# Design review: a minibinder against a Pseudomonas DUF4402 protein

The target is a DUF4402 domain-containing protein from Pseudomonas, possibly a single domain of it: MEAVPVGNHFVSIYPIPAGITTIVDPAKNTHGVTLRTGYIAPSNGAVDLYCGQVAPTIPGDRTVPIIFSGNGNSAAGSHSEVVLPYPLFVPAGKGLWLGTSVPASTPRPAGIALTWDFLG

The starting design is a 75-residue minibinder: QERVEALNATLEPDKDDPNIRLFDLVFRNLRGRQRRVFGRVRLPDSGEPVIIEARDDGRDLRFEYDPRANTVRAV

Predicted complex (target, then binder):
């Protein structure tokens, strides 16, 4: 079977807290980041991974680009899990943030797993 | 098409024993469904690959984590 490279840095979060969570601090991204693998299990709403120079202020902040996203639309928590289809590059000086409005106390809350490497 | 495919893994060191890893493994099962399993595995001090065992729909599944290459695969 083909081996899948994973990153040396990672998060595995379940349940995802509502609001904004920092994944990669832009001040720590001096030479670039490869986001190697990712998985979102959404709940009843969006889970977005933002990439930019500054953090989104709230989930849904349209001023910060979204590079990976999952969304659920099922009362029973029957959602489309999404897998990052290929590695993504995060330019030096940019960060990564996770955002969702779905409360962690919701039945069948959202989850995420990400792996990445710093370049250089 | 009867193969399991590894998709993602994280291997967080246990806070008390860094050779114990808490894994969060995502795979595609034989029915084409994405599944997620959690567990624990001990890494050899030598850095040799380790087998992660998981259970899905009554089946015993095996994945290899290679800490030198930082890769995961179904075996």
């Amino acid at each position: 079977m083909e081996a899948v490279p994973v990153g040396n840095h990672f998060v595995s979060i379940y349940p995802i807290p509502a609001g904004i969570t920092t994944i990669v601090d832009p001040a720590k991204n001096t030479h670039g980041v490869t986001l190697r693998t990712g998985y979102i299990a959404p709940s009843n709403g969006a889970v977005d991974l933002y990439c930019g120079q500054v953090a989104p202020t709230i989930p849904g902040d349209r001023t910060v680009p979204i590079i990976f996203s999952g969304n659920g639309n099922s009362a029973a928590g029957s959602h489309s899990e999404v897998v990052l289809p290929y590695p993504l590059f995060v330019p030096a000086g940019k960060g990564l943030w996770l955002g969702t409005s779905v409360p962690a106390s919701t039945p069948r809350p959202a989850g995420i797993a990400l792996t990445w490497d710093f370049l250089g | 098409q009867e193969r399991v495919e590894a998709l993602n893994a994280t291997l967080e060191p246990d806070k008390d024993d860094p050779n114990i890893r808490l894994f969060d493994l995502v795979f595609r099962n034989l029915r084409g469904r994405q599944r997620r399993v959690f567990g624990r595995v001990r890494l050899p001090d030598s850095g040799e690959p380790v087998i992660i065992e998981a259970r899905d729909d009554g089946r015993d599944l095996r994945f290899e984590y290679d800490p030198r290459a930082n890769t995961v695969r179904a075996v």

The site combines the target's N-terminal loop, from Met1 to Gly7, with a strand surface that includes Phe10, Ser12, Thr37 to Tyr39 and Ala113 to Thr115. Glu81 and Val83 lie in a nearby loop. In the starting design, binder strands 1, 2 and 3 meet the strand surface, while strand 6 runs along the N-terminal loop, with binder Asn70 and Val72 making backbone hydrogen bonds to target Val6 and Val4.

All structures and outcomes here come from computation, and no affinity has been measured. Each trial is compared with the parent sequence, the best design up to that point.

## 1. Aspartate at position 6

With aspartate in place of Ala6 in binder strand 1, predicted affinity decreases sharply. The alanine only grazes target Val4, and the variant cannot be placed reliably on the target. A likely cause is the cost of bringing a charge beside a nonpolar side chain. The parent sequence is kept.

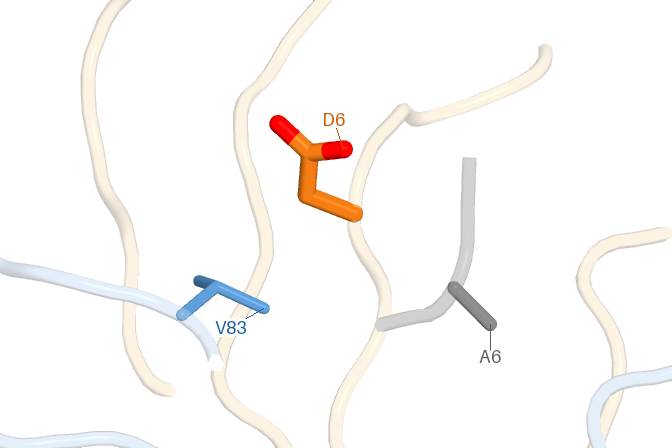
Aspartate in place of Ala6 near target Val83, with the variant overlaid on the earlier pose; in close-ups the old side chain is gray, the new one orange and target residues blue. In every panel, a dashed line is a polar contact in that particular model; only those that persist from model to model count as bonds in the text.

## 2. Leucine at positions 6 and 24

This trial puts leucine in place of Ala6 and, in strand 2, leucine in place of Asp24. Predicted binding is stronger. Leu6 rests against target Val4, and Leu24 gives up the aspartate's hydrogen bond to target Ser12 to lie against target Tyr39.

Strand 1 also adjusts. Binder Asn8 loses its hydrogen bond to target Thr37 and reaches target Val83, the backbone of binder Ala9 now bonds to Thr37, and binder Thr10 moves from target Phe10 to Ala113. Better nonpolar contact plausibly helps, though the mutations' shares cannot be separated. Both are carried forward.

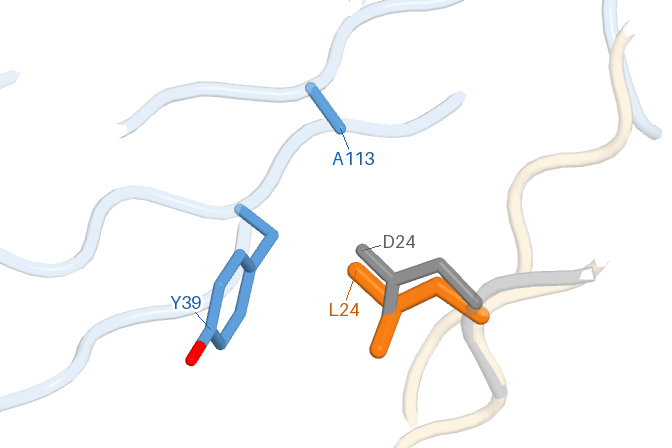
Leucine in place of Asp24 with target Tyr39 and Ala113, the old binder overlaid on the new pose.

## 3. Threonine at position 26

Threonine in place of Val26, in strand 2, makes predicted binding much weaker. The valine touches target Tyr39 and Val83, whereas the threonine keeps only Val83. Since the two residues are nearly the same shape, the loss suggests that a hydroxyl is a poor substitute for a methyl on this hydrophobic patch. Val26 stays.

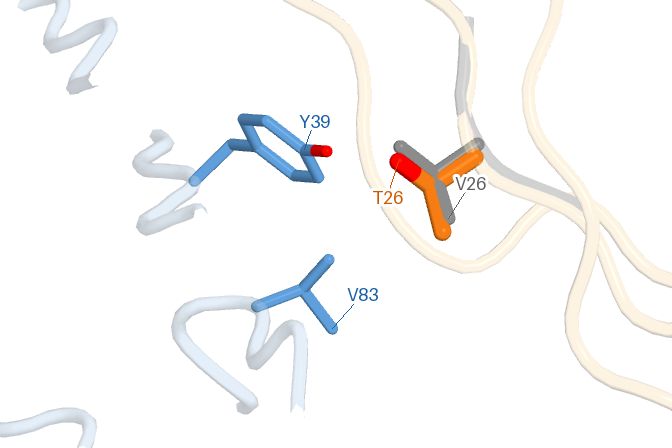
Threonine in place of Val26, with target Tyr39 and Val83.

## 4. Threonine at position 8

Predicted affinity increases with threonine in place of Asn8 in binder strand 1. Both residues hydrogen-bond to the backbone of target Gly38 and touch target Val83, but the threonine lacks the asparagine's close packing with target Thr37 and Gly38. The contacts alone do not explain the gain. Threonine's preference for strands may help it hold the same bond in a more settled geometry. Thr8 joins the parent sequence.

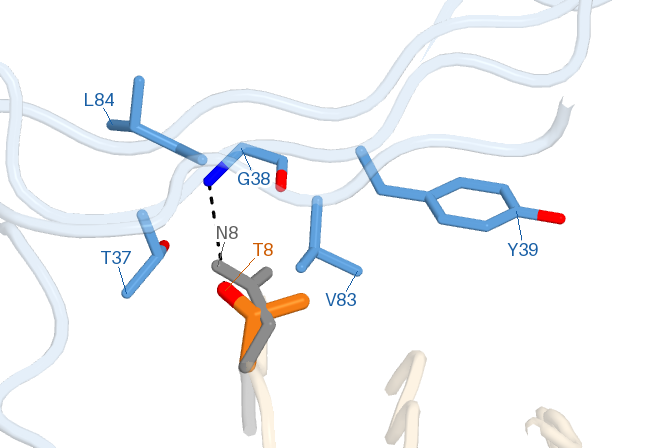
Threonine in place of Asn8, with target Thr37, Gly38, Tyr39, Val83 and Leu84.

## 5. Tyrosine at position 6, serine at 24

Tyrosine in place of Leu6 comes with serine in place of Leu24, and predicted binding is weaker. Tyr6 meets target Met1 instead of Val4. Ser24 still touches target Tyr39 and adds a hydrogen bond to it, while binder Arg36 loses its own bond to that tyrosine. New contacts from binder Thr8 to target Tyr39 and binder Val72 to target Val6 do not make up the difference. Either mutation could be responsible, and both leucines remain.

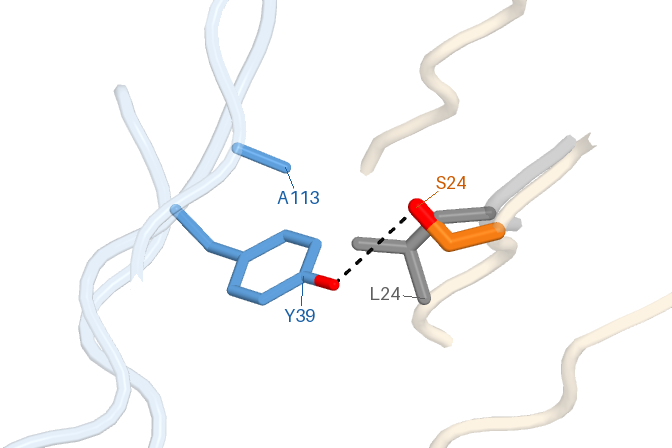
Serine in place of Leu24, with target Tyr39 and Ala113.

## 6. Alanine at positions 10 and 36

With alanine in place of both Thr10 in strand 1 and Arg36 in strand 3, predicted affinity decreases greatly. In the parent sequence, Thr10 lies against target Ala113 and Thr115. Arg36 runs along target Tyr39 and Glu81, hydrogen-bonding to the first and forming a salt bridge with the second. Alanine offers neither that reach nor those polar groups, which may be why no dependable complex emerges. The loss belongs to the pair, and both are dropped.

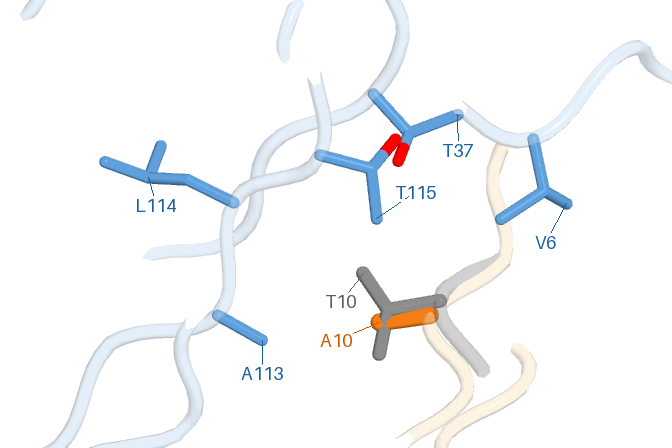
Alanine in place of Thr10, with target Val6, Thr37 and Ala113 to Thr115.

## 7. Asparagine at position 7

Asparagine in place of Leu7, in strand 1, leaves predicted binding far weaker. The leucine only brushes target Val83 and the asparagine makes fuller contact, so the amount of contact does not account for the result. A polar amide may be unwelcome beside the valine, or the leucine may support the binder's own fold. Leu7 is retained.

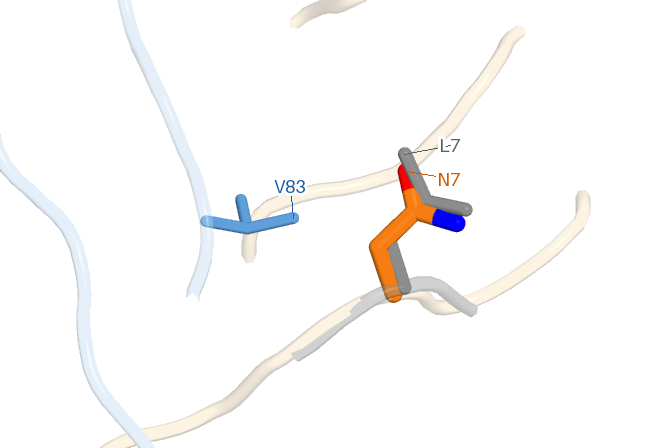
Asparagine in place of Leu7, with target Val83.

## 8. Serine at position 10, tyrosine at 74

The mutations are serine in place of Thr10 and, in strand 6, tyrosine in place of Ala74. Predicted affinity decreases steeply. Thr10 contacts target Ala113 and Thr115, and Ala74 just reaches target Met1, but the variant's placement is too uncertain to assign contacts. The smaller serine could cover too little surface, or the tyrosine could crowd the target's N-terminus. Neither is adopted.

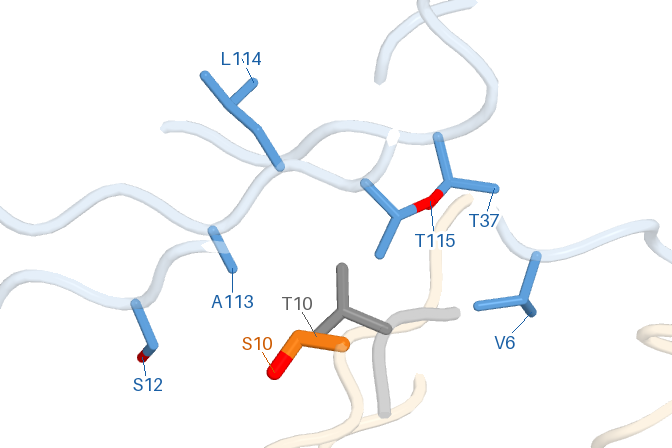
Serine in place of Thr10 near target Thr37, Ala113 and Thr115, with the variant overlaid on the earlier pose.

## 9. Glutamine at position 8

Predicted binding is much weaker with glutamine in place of Thr8. The threonine bonds to the backbone of target Gly38 and touches target Val83, while the glutamine variant has no trustworthy bound arrangement. The shorter asparagine also makes that bond, so glutamine is probably too long for the space. Thr8 stays.

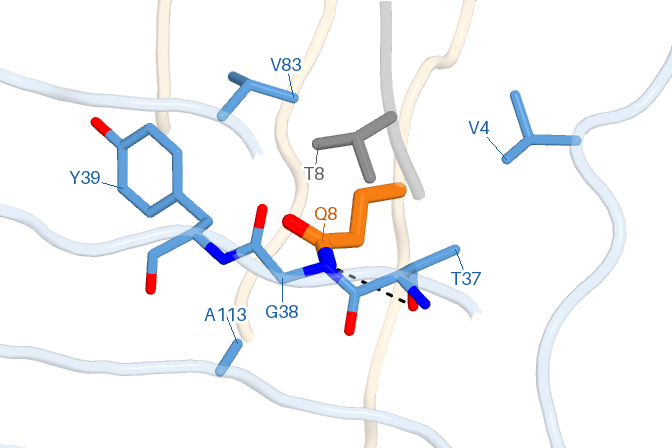
Glutamine in place of Thr8, with target Thr37, Gly38, Tyr39 and Val83.

## 10. Tryptophan at position 12, isoleucine at 73

With tryptophan in place of Glu12 in strand 1 and isoleucine in place of Arg73 in strand 6, predicted affinity decreases. Trp12 keeps the contact with target Phe10 and adds Ser12. Ile73 keeps target Met1 and Ala3 and adds Glu2. Broader contact thus does not explain the outcome. Removing a positive charge near target Glu2 might contribute, but neither mutation is tested alone. The parent sequence stands.

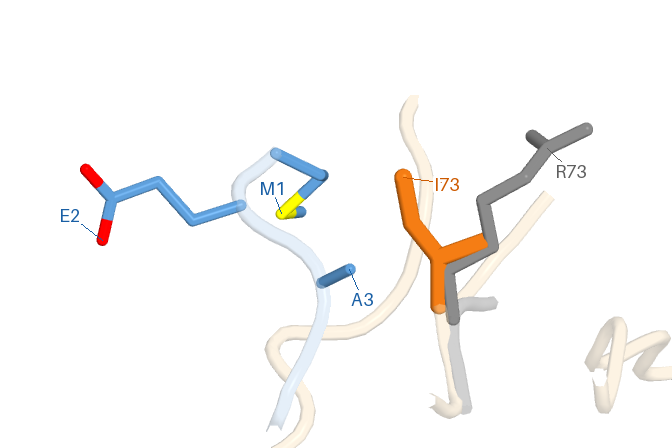
Isoleucine in place of Arg73, with target Met1, Glu2 and Ala3.

## 11. Arginine at position 72

Arginine in place of Val72, in strand 6, brings a large decrease in predicted affinity. The valine pairs with target Val4 backbone to backbone, and the variant cannot be modelled on the target with any certainty. Arginine has the same backbone groups, so the likely problem is its long, charged side chain, which may disturb the strand or suit the neighboring target valines poorly. Val72 remains.

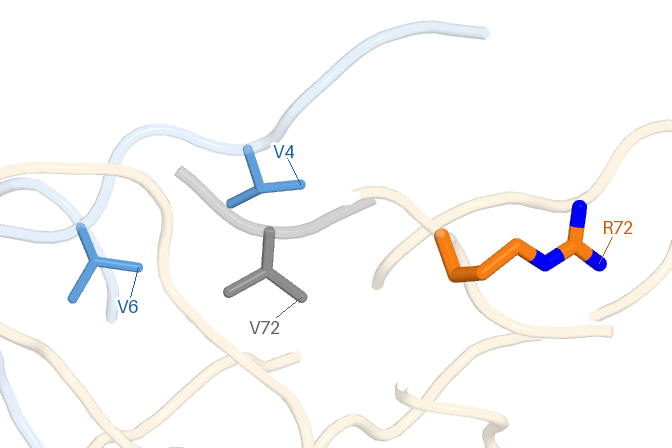
Arginine in place of Val72 near target Val4 and Val6, with the variant overlaid on the earlier pose.

## 12. Asparagine at position 12, tyrosine at 34

Here asparagine in place of Glu12 accompanies tyrosine in place of Gln34, in strand 3. Predicted binding weakens. Asn12 still touches target Phe10. Tyr34 leans on target Val83, where the glutamine lightly touches both Val83 and Glu81. Binder Leu11 also loses target Val6, hinting at a shift in strand 1 that either mutation could cause. Both are discarded.

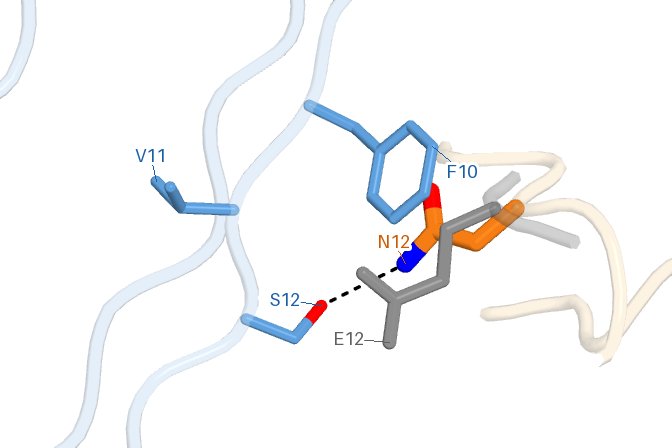
Asparagine in place of Glu12, with target Phe10, Val11 and Ser12.

## 13. Asparagine at position 6

Predicted affinity decreases with asparagine in place of Leu6. The leucine's contact with target Val4 is lost, and the asparagine finds no lasting partner. Binder Leu7 reaches Val4 instead, while binder Thr8 loses its bond to the backbone of target Gly38. This suggests that a nonpolar side chain at position 6 helps keep strand 1 seated. Leu6 is kept.

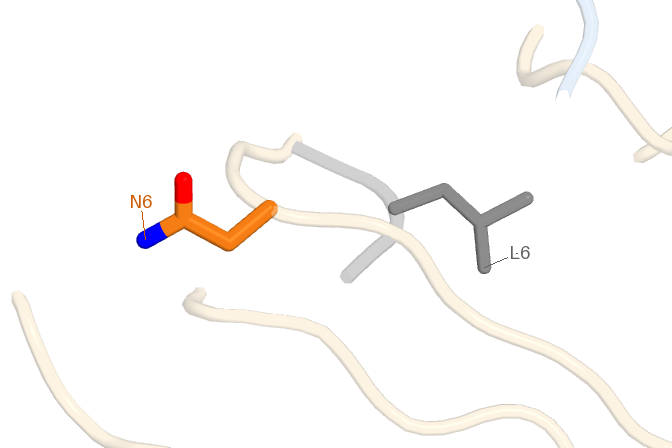
Asparagine in place of Leu6, with the old binder overlaid on the new pose and no target residue close enough to draw.

## 14. Glutamate at position 74

Glutamate in place of Ala74 makes predicted binding far weaker. The alanine has only a glancing contact with target Met1, yet the variant has no well-defined position on the target. So light a contact explains little. Added bulk, or a negative charge near target Glu2, may interfere with strand 6. Ala74 stays.

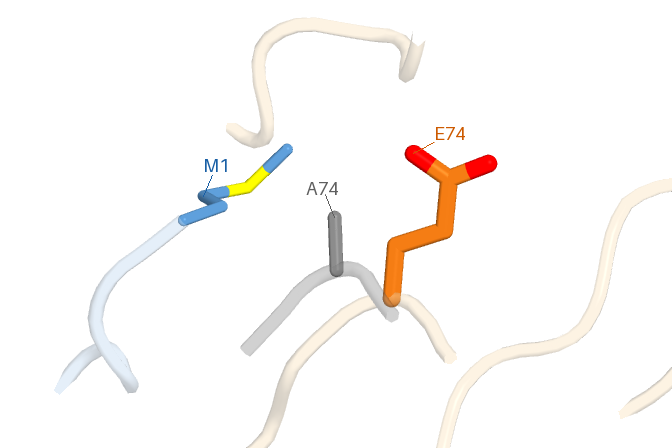
Glutamate in place of Ala74, with target Met1.

## 15. Leucine at positions 9 and 34

With leucine in place of both Ala9 in strand 1 and Gln34, predicted affinity decreases sharply. Position 9 loses its backbone hydrogen bond to target Thr37 and only skims target Val6 and Thr115. Leu34 sits more fully against target Glu81 and Val83. Binder Thr8 leaves target Gly38 and Val83 to bond with Thr37, and binder Thr10 trades target Ala113 for Phe10.

Strand 1 thus slips toward its arrangement in the starting design. Bulk at position 9 is a plausible cause, though Leu34 cannot be excluded. Neither is carried forward.

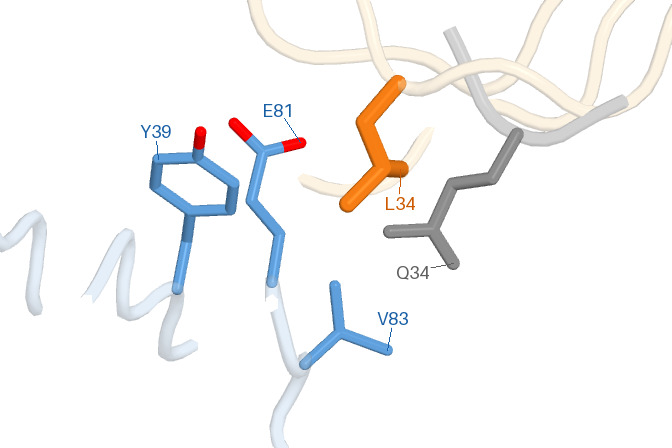
Leucine in place of Gln34, with target Tyr39, Glu81 and Val83.

## 16. Asparagine at position 8, leucine at 62

This trial combines asparagine in place of Thr8 with leucine in place of Arg62, in strand 5. Predicted binding is weaker. Binder Asn8 keeps the bond to the backbone of target Gly38 and the contact with Val83, and again presses against target Thr37 and Gly38. Neither residue at position 62 engages the target consistently. The result agrees with trial 4's preference for threonine, although Leu62 could act indirectly. The parent sequence is unchanged.

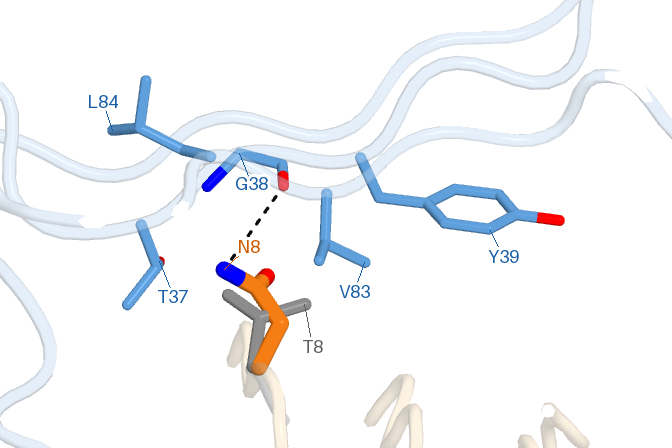
Asparagine in place of Thr8, with target Thr37, Gly38, Tyr39, Val83 and Leu84.

## 17. Histidine at position 10

Histidine in place of Thr10 makes predicted binding stronger. Both side chains rest on target Ala113 and Thr115, so no new partner explains the gain. The flat imidazole ring may cover these small residues more completely while remaining polar enough for the threonine's hydroxyl. His10 enters the parent sequence.

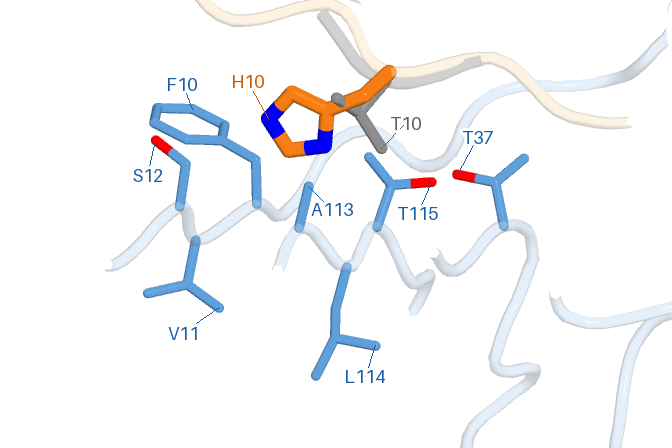
Histidine in place of Thr10, with target Phe10, Ser12, Thr37, Ala113 and Thr115.

## 18. Glutamate at position 9, aspartate at 12

Glutamate in place of Ala9, together with aspartate in place of Glu12, decreases predicted affinity greatly. In the parent sequence, the backbone of Ala9 bonds to target Thr37, and Glu12 lies against target Phe10 while bonding to Ser12. The variant yields no reliable complex. A larger, charged residue at position 9 may obstruct the backbone's approach, and aspartate may fall short of Ser12, but the effects are not separated. Both mutations are dropped.

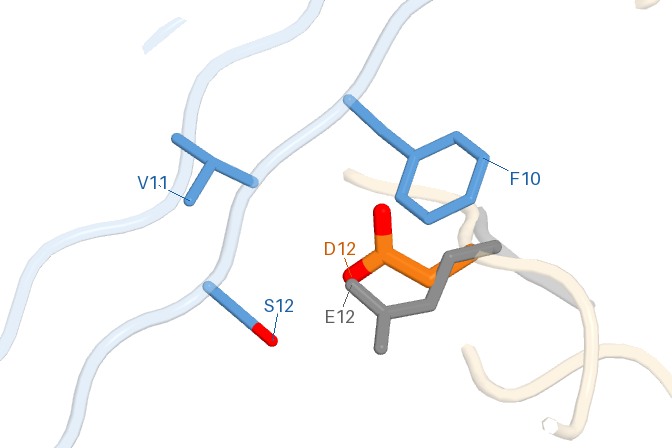
Aspartate in place of Glu12 near target Phe10, Val11 and Ser12, with the variant overlaid on the earlier pose.

## 19. Isoleucine at position 6

With isoleucine in place of Leu6, predicted affinity is essentially unchanged. Isoleucine makes the same contact with target Val4. Binder Leu7 gains contact with target Val83, while binder Arg36 no longer lies against target Tyr39. Aliphatic character seems to matter more here than the exact branching. Leu6 remains in the parent sequence.

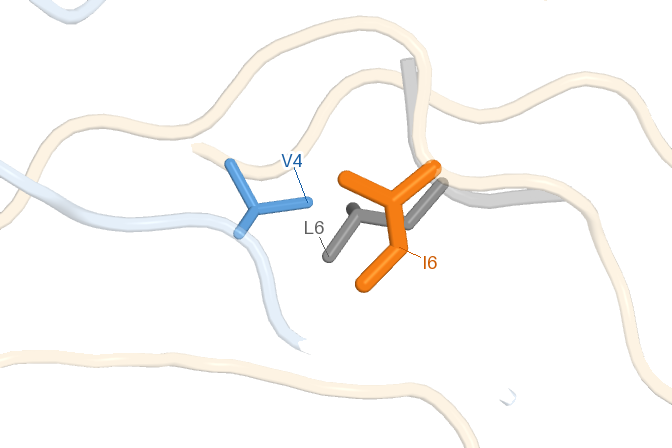
Isoleucine in place of Leu6, with target Val4.

## The final design

The best design overall comes from trial 17: QERVELLTAHLEPDKDDPNIRLFLLVFRNLRGRQRRVFGRVRLPDSGEPVIIEARDDGRDLRFEYDPRANTVRAV

It differs from the starting design at Leu6, Thr8, His10 and Leu24. Its predicted binding is far stronger, and its interface is modelled with confidence.

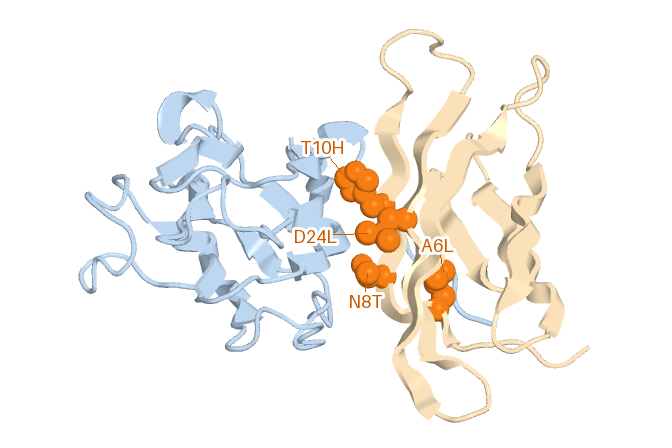
The final complex, with the target pale blue, the binder pale orange and the side chains that differ from the start as orange spheres.

## What this target wants from a binder

Along strand 1, the predictions favor leucine or isoleucine at position 6 against target Val4, and a compact threonine at position 8 that bonds to the backbone of target Gly38. Histidine is preferred at position 10, over target Ala113 and Thr115. Ala9, bonding through its backbone to target Thr37, and Glu12, meeting target Phe10 and Ser12, are worth keeping, though their replacements appear only in paired mutations.

Around target Tyr39 and Val83, the predictions favor nonpolar side chains at binder positions 24 and 26, with the firmest evidence for Val26. Binder Arg36 links target Tyr39 and Glu81, though its contribution is never isolated. In strand 6, Val72 and the untested Asn70 hold the target's N-terminal loop through backbone hydrogen bonds.

The predictions disfavor aspartate or asparagine at binder position 6, asparagine at 7, glutamine at 8, threonine at 26, arginine at 72 and glutamate at 74. Extra contact is an unreliable guide on this surface, since several variants touch more of the target and still have weaker predicted binding.